# Redesigning a nanobody against FeoA

The target is a FeoA domain protein from Eubacteriales.

Target sequence: MRSLAQLERDEKCRVERLLLAGDMKRRLMDLGFTKGTTVTCVLCGSGIKAYLVRGAVIALRNEDADKVPVSEIKN

Starting nanobody, numbered sequentially like the target: QVQLQESGGGLVQAGSSLRLACAATGSIFNIEIMGWYRQAPGKQRGMVAIIDSDGNTNYADSVKGRFTISRDNAKNTVYLQMNSLKPEDTATYYCHAIKRERGRRGDDQATYWGQGTQVTVSS

In silico complex, binder last:
């Protein structure tokens, strides 16, 4: 299963779950990274990526984005 | 704290150009992403253009080819050159910045907004 860190620029996906724990998991959920939420990668740099989530751009380091499994939207 | 001050909005005719500027002041080191959003009455606020510290950009489809975002690191200012303006571009335009914060518990970014500047495009 792919993660947010593997998205290409302008690729859309759906969040499946968070493999994080504690305060970081809570923070990502508060930012909108919850199961079923659509996310678009809008900047795909090598060390940090930016995602459009619920109308806001959120930057994540690749190490955090790797812990967010995603699925294709067209199902 | 980061303060964002927009300027350059106004009332123009369709087909005209405007250049918005957003000056960042305060604790401005480690600003990773700056950009512009817009909101028209009755619509949700939407991304218009973004630029990162390396100069990579992205644009909403509705403005591609007409708008150009750029950055002047010496002035800590981001610009939005808006060409071939249409009535549909009428909105309040907001400057936006994402700053990396030093934090151990996942507080590794903070988001800042300007107060907004009105752009009105009449036919």
């Amino acid at each position: 299963m792919r993660s947010l860190a593997q998205l290409e620029r302008d690729e859309k996906c759906r969040v499946e779950r968070l493999l994080l724990a504690g305060d970081m998991k809570r923070r990502l959920m508060d930012l909108g990274f919850t199961k079923g939420t659509t996310v678009t990668c809008v900047l795909c740099g090598s060390g940090i990526k930016a995602y459009l989530v619920r109308g806001a751009v959120i930057a994540l380091r690749n190490e955090d984005a790797d812990k967010v499994p995603v699925s294709e939207i067209k199902n | 704290q980061v303060q964002l001050q927009e300027s350059g909005g106004g009332l123009v005719q369709a087909g005209s150009s405007l250049r918005l500027a957003c000056a960042a002041t305060g604790s401005i080191f480690n600003i990773e992403i700056m950009g512009w959003y817009r909101q028209a009455p009755g619509k949700q606020r939407g991304m218009v253009a973004i630029i990162d510290s390396d100069g990579n950009t992205n644009y909403a489809d509705s403005v591609k080819g007409r708008f150009t975002i750029s950055r002047d690191n010496a002035k800590n200012t981001v610009y939005l050159q808006m060409n071939s303006l249409k009535p549909e571009d009428t909105a309040t335009y907001y400057c936006h910045a994402i700053k990396r914060e030093r934090g151990r518990r996942g507080d590794d970014q903070a988001t800042y907004w300007g107060q907004g500047t009105q752009v009105t495009v009449s036919s």

Every complex here is a computed model, and every binding outcome is a prediction drawn from those models.

## Round 1: I98Y and D108N

Both changes fall in the binder's CDR3 loop, where I98 rests against target V57 and D108 has no steady partner. If you make I98Y and D108N, predicted binding goes down. The model cannot place the variant reliably. Tyrosine may be too bulky beside V57, though either change could be responsible.

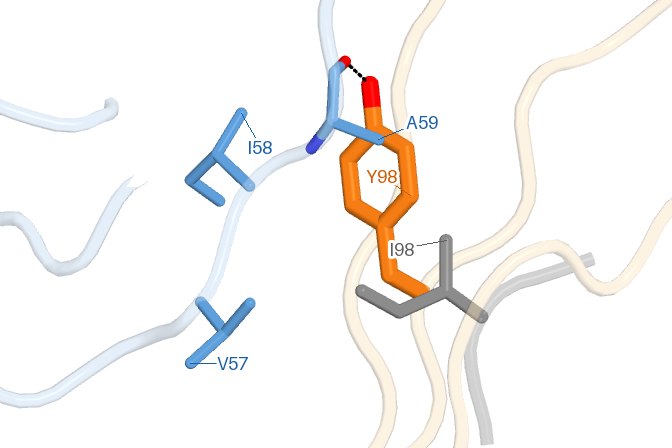
I98Y near target V57, I58 and A59, with the old side chain gray, the new one orange and target residues blue. The close-ups each come from a single predicted structure, whose polar contacts are dashed; a bond that most other predictions lack is treated as absent in the text.

## Round 2: R105N

Binder R105, in CDR3, forms a salt bridge with target D23. After R105N, the binder is predicted to hold on about as tightly as the current lead, still the starting design. Asparagine finds no lasting partner, so the bridge seems dispensable here. R105 stays.

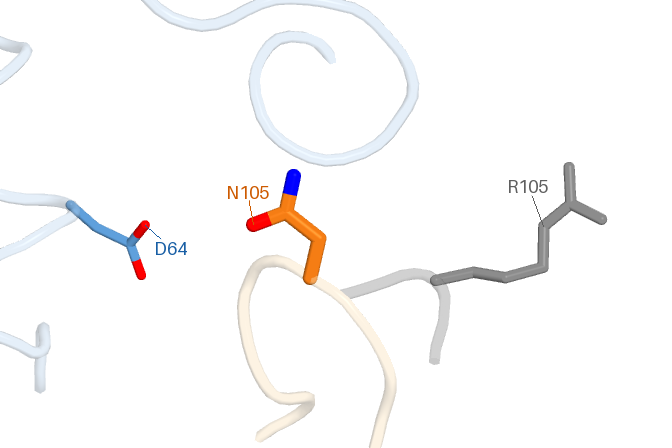
R105N, with the old binder overlaid on the new pose, beside target D64.

## Round 3: I98E

Now the binder's I98, which leans on target V57, changes alone. I98E sends predicted binding down against the current lead. No dependable pose emerges, probably because a charged carboxylate is a poor neighbor for a nonpolar valine.

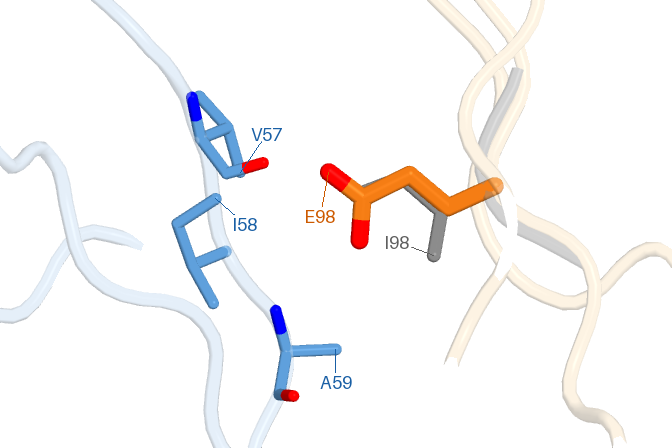
I98E, overlaid on the earlier pose, beside target V57, I58 and A59.

## Round 4: R105L and Q109D

Binder R105 pairs with target D23. Q109, also in CDR3, lies against target I58 and A59 and hydrogen-bonds with R27 and the A59 backbone. The R105L/Q109D variant is expected to bind more weakly than the current lead, and its placement is uncertain. Since losing R105 was tolerated before, suspicion falls on an acid beside nonpolar residues, but neither change is tested alone.

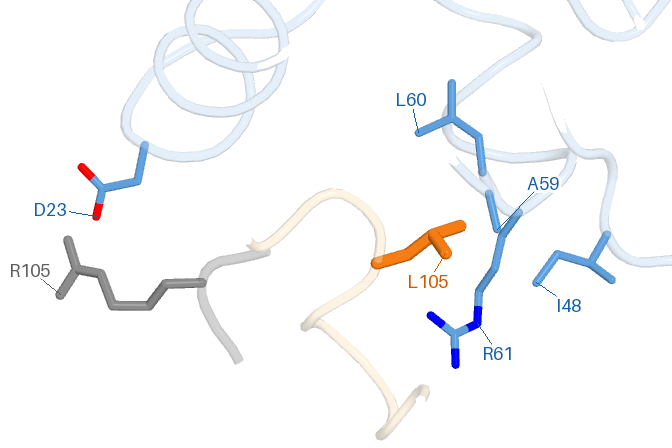
R105L, overlaid on the earlier pose, with target D23, I48, A59, L60 and R61.

## Round 5: N58F

In the binder's CDR2, N58 sits against target V42 and hydrogen-bonds to its backbone and to D10. For the N58F variant, modeled binding deteriorates, and no clear pose is found. A phenyl ring cannot make those hydrogen bonds, which likely explains the loss.

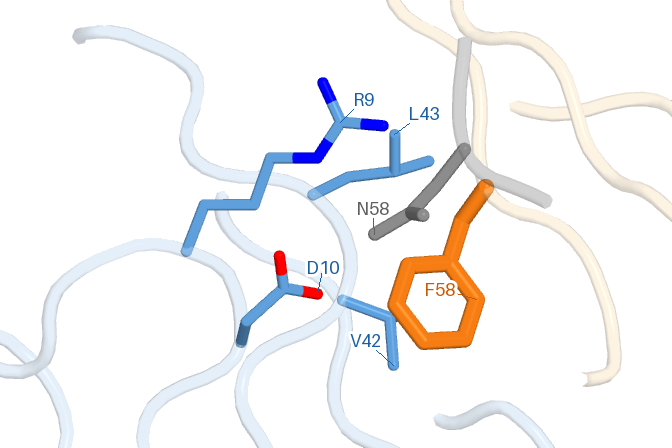
N58F among target R9, D10, V42 and L43.

## Round 6: I33F

Binder I33, in CDR1, touches only target L43. If you make I33F, predicted binding goes up sharply, and this becomes the current lead.

The ring keeps L43 and also reaches target I48, K49, A50 and A59, while binder I98 picks up A59. Phenylalanine appears to fill a largely nonpolar patch on the target's strands that isoleucine left mostly uncovered.

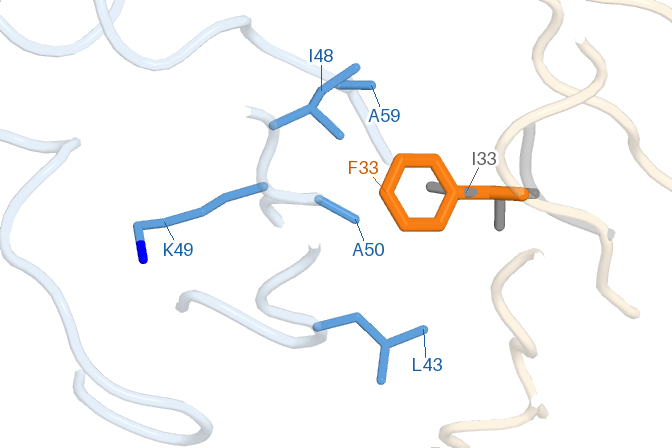
I33F with target L43, I48, K49, A50 and A59.

## Round 7: F33Q, R102I, D107N and D108E

Binder F33 covers the patch around target L43. In the current lead's CDR3, R102 lies against target R61 and pairs with D64, D107 grazes M24 and R27, and D108 pairs with R27.

After these four changes, the binder is predicted to hold on far more loosely, with no trustworthy pose. A polar glutamine on the nonpolar patch is a plausible cause, as is losing R102's salt bridge.

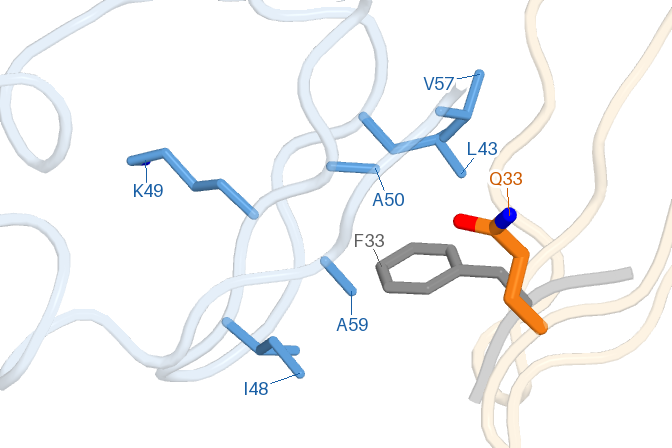
F33Q with target L43, I48, K49, A50, V57 and A59.

## Round 8: E32L, I50Y, N58Q and D108Y

Binder E32, in CDR1, brushes target I48, and I50, in CDR2, nestles against V42, L43 and V57. Binder N58 hydrogen-bonds to target D10 and V42, while D108 pairs with R27.

These changes put predicted binding far below the current lead's, and the pose is unresolved. Tyrosine might crowd position 50 and glutamine overshoot N58's partners, but the effects cannot be separated.

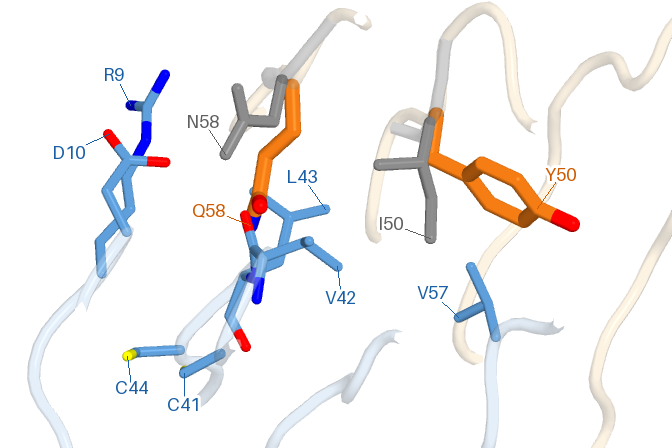
N58Q and I50Y, overlaid on the earlier pose, near target R9, D10, V42, L43 and V57.

## Round 9: I50H, G103F, R104A and D108V

Binder I50 contacts target V42, L43 and V57. In CDR3, G103 has no steady partner, R104 skims target R61, and D108 pairs with R27.

This variant is expected to bind much more weakly than the current lead, and the model cannot settle on a pose. A more polar residue at 50, a stiffer loop and a missing acid could all contribute.

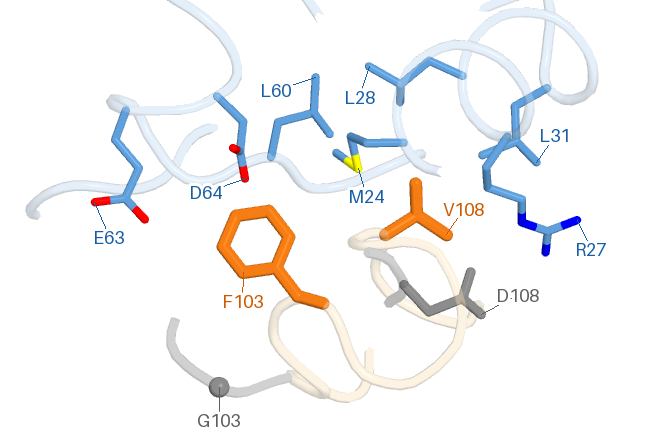
D108V and G103F near target M24, R27, L28, L31, L60, E63 and D64.

## Round 10: F33W, T57Y, R104W and R105W

Binder F33 fills the target's L43 patch, and the backbone of T57, in CDR2, hydrogen-bonds to target R9. Binder R104 hardly meets target R61, and R105 now has no stable contact.

For this variant, modeled binding deteriorates badly, leaving no reliable placement. Tryptophan may outgrow the space phenylalanine fits, though three other large rings arrive with it.

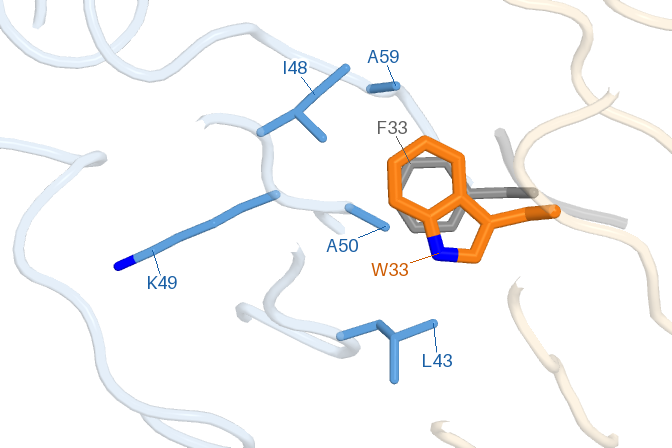
F33W with target L43, I48, K49, A50 and A59.

## Round 11: F33D and G106V

Binder F33 sits on the L43 patch, while G106, in CDR3, lightly touches target M24, R61 and D64. If you make F33D and G106V, predicted binding drops steeply and the pose becomes uncertain. Replacing the ring with a short acid probably sacrifices nonpolar packing, although valine's share is unknown.

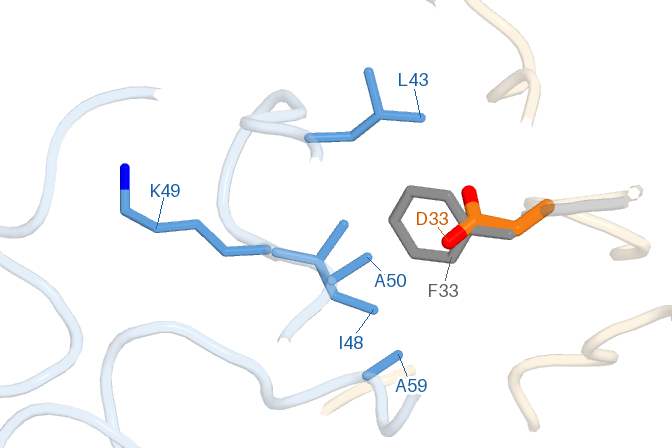
F33D, overlaid on the earlier pose, with target L43, I48, K49, A50 and A59.

## Round 12: I98Y and G106A

Binder I98 now rests on target V57 and A59, and G106 only skirts M24, R61 and D64. After I98Y and G106A, the binder is predicted to hold on much more loosely than the current lead, without a convincing pose. Tyrosine at 98 has now failed with different companions, suggesting limited room there.

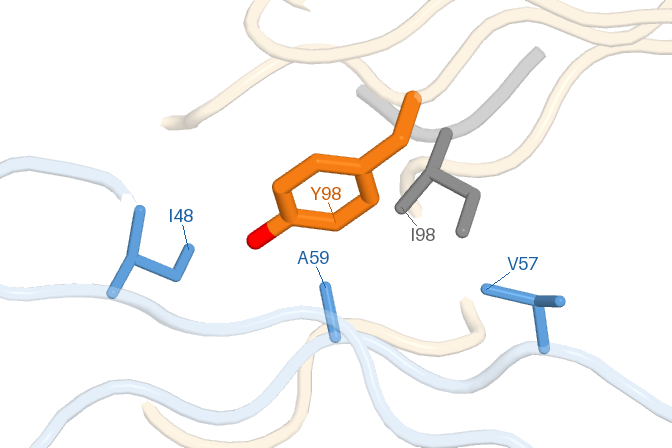
I98Y near target I48, V57 and A59.

## Round 13: D54R and Q109I

Binder D54, in CDR2, has no steady partner, and Q109 lies against target A59. D54R and Q109I send predicted binding up, making this the current lead.

R54 hydrogen-bonds to the target's C44 backbone, I109 makes glancing contact with I48, A59 and R61, and binder D107 gains a backbone hydrogen bond to R61. Arginine's reach and isoleucine's nonpolar surface could each help.

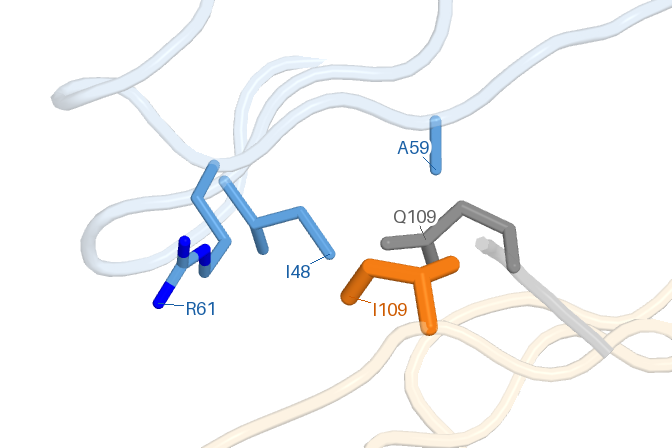
Q109I beside target I48, A59 and R61.

## Round 14: I50T and D107N

Binder I50 leans on target L43, and D107's backbone bonds to R61. The I50T/D107N variant is expected to bind far more weakly than the current lead.

The binder docks differently: T50 hydrogen-bonds to the target's G55 backbone, and N107 drifts toward C44, G45 and S46. Losing isoleucine's nonpolar contact may release the original pose, though D107N could share the blame.

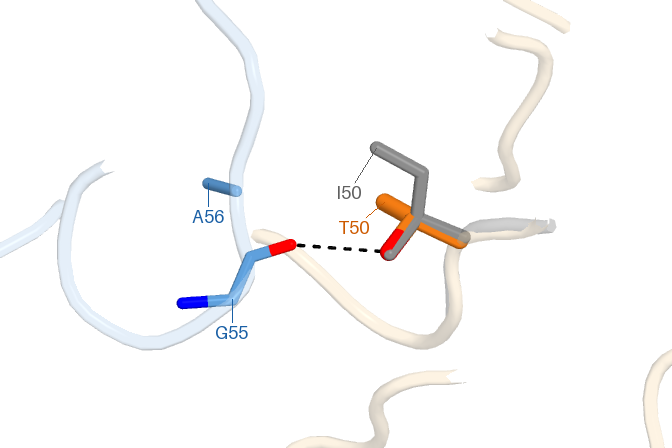
I50T, with the old binder overlaid on the new pose, near target G55 and A56.

## Round 15: G106Y

Binder G106 has no consistent target contact in the current lead. For the G106Y variant, modeled binding persists roughly unchanged, so glycine stays. The tyrosine just grazes target R61, and binder D107 loses its bond to that residue. The ring seems tolerated but finds little to rest on.

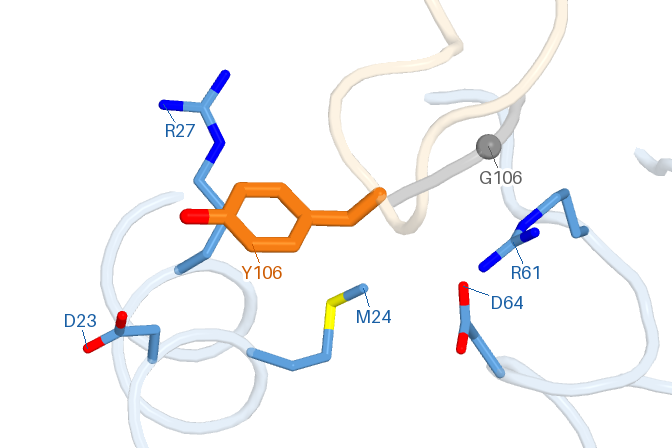
G106Y, with the old binder overlaid on the new pose, near target D23, M24, R27, R61 and D64.

## Round 16: N30S, G106Y, D107G and T111D

Binder N30 in CDR1, and G106 and T111 in CDR3, have no steady partners, while D107's backbone bonds to target R61. If you make these four changes, predicted binding goes up, and the variant becomes the current lead.

Y106 now lies on the target helix at D23, M24 and R27. G107 keeps the backbone bond, D111 forms a salt bridge with R27, and S30 remains unengaged. Binder R105 regains target D23, M47 meets L52, and I50 meets V57. Since tyrosine alone was neutral, the flexible glycine may help seat it, but the new salt bridge could matter as much.

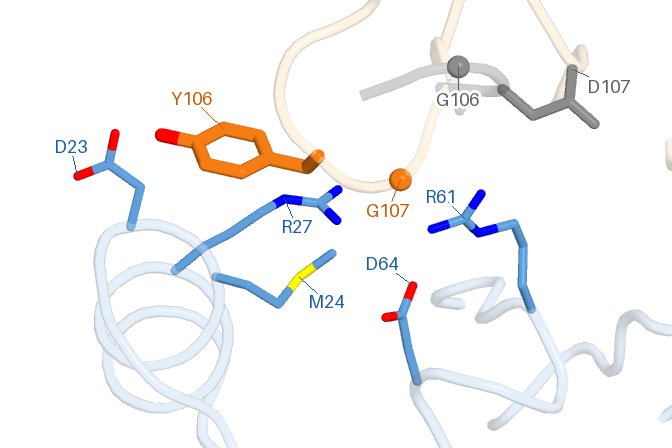
G106Y and D107G, with the old binder overlaid on the new pose, near target D23, M24, R27, R61 and D64.

## Round 17: R100M

Binder R100, in CDR3, lies along target I48 and hydrogen-bonds to the S46 and G47 backbone. After R100M, the binder is predicted to hold on more loosely than the current lead.

Methionine touches I48 and R61 but cannot supply those bonds. The binder also loses its M47 contact with target L52, R105's bridge to D23 and Y106's contact with R27, suggesting that R100 steadies the wider interface.

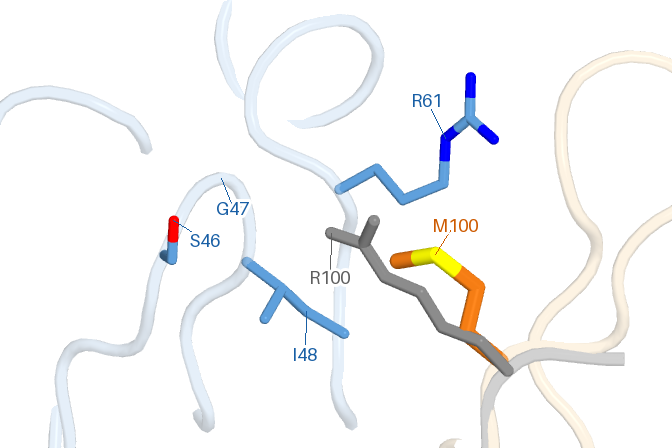
R100M beside target S46, G47, I48 and R61.

## The resulting design

The best design comes from round 16 and carries N30S, I33F, D54R, G106Y, D107G, Q109I and T111D. It is predicted to bind far better than the starting nanobody, with a confidently modeled interface.

Final sequence: QVQLQESGGGLVQAGSSLRLACAATGSIFSIEFMGWYRQAPGKQRGMVAIIDSRGNTNYADSVKGRFTISRDNAKNTVYLQMNSLKPEDTATYYCHAIKRERGRRYGDIADYWGQGTQVTVSS

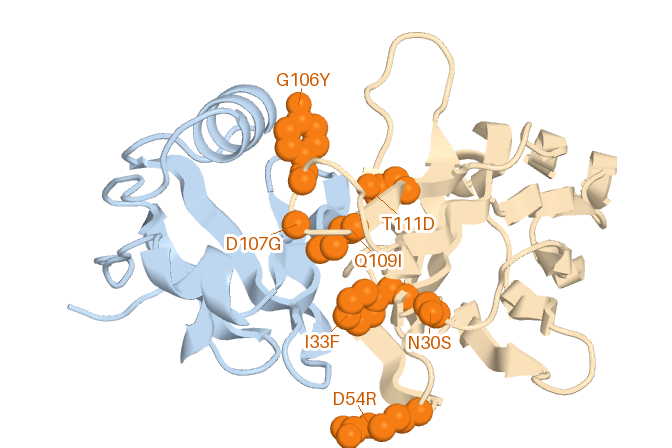
The final complex, with the target pale blue, the binder pale orange and the changed side chains as orange spheres.

## What this target wants

The predictions favor nonpolar cover for the target's strands around L43, I48, V57 and A59. Phenylalanine at binder position 33 gives the clearest gain, supported by isoleucines at 50, 98 and 109 and by framework residues Y37 and M47.

Around that core, they favor hydrogen-bonding side chains: binder N58 for target D10 and V42, and R100 for the S46–G47 backbone. In the final model, binder Y106 covers the target's D23–R27 helix, acids at 108 and 111 meet R61 and R27, and R105 meets D23. These contacts are less well established individually, and R105 was dispensable in the starting design.

The predictions argue against an acid at binder position 98 and against trading N58 or R100 for nonpolar residues. Polar or oversized replacements at 33 and 50, and tyrosine at 98, also look best avoided, though each was tried only alongside other changes.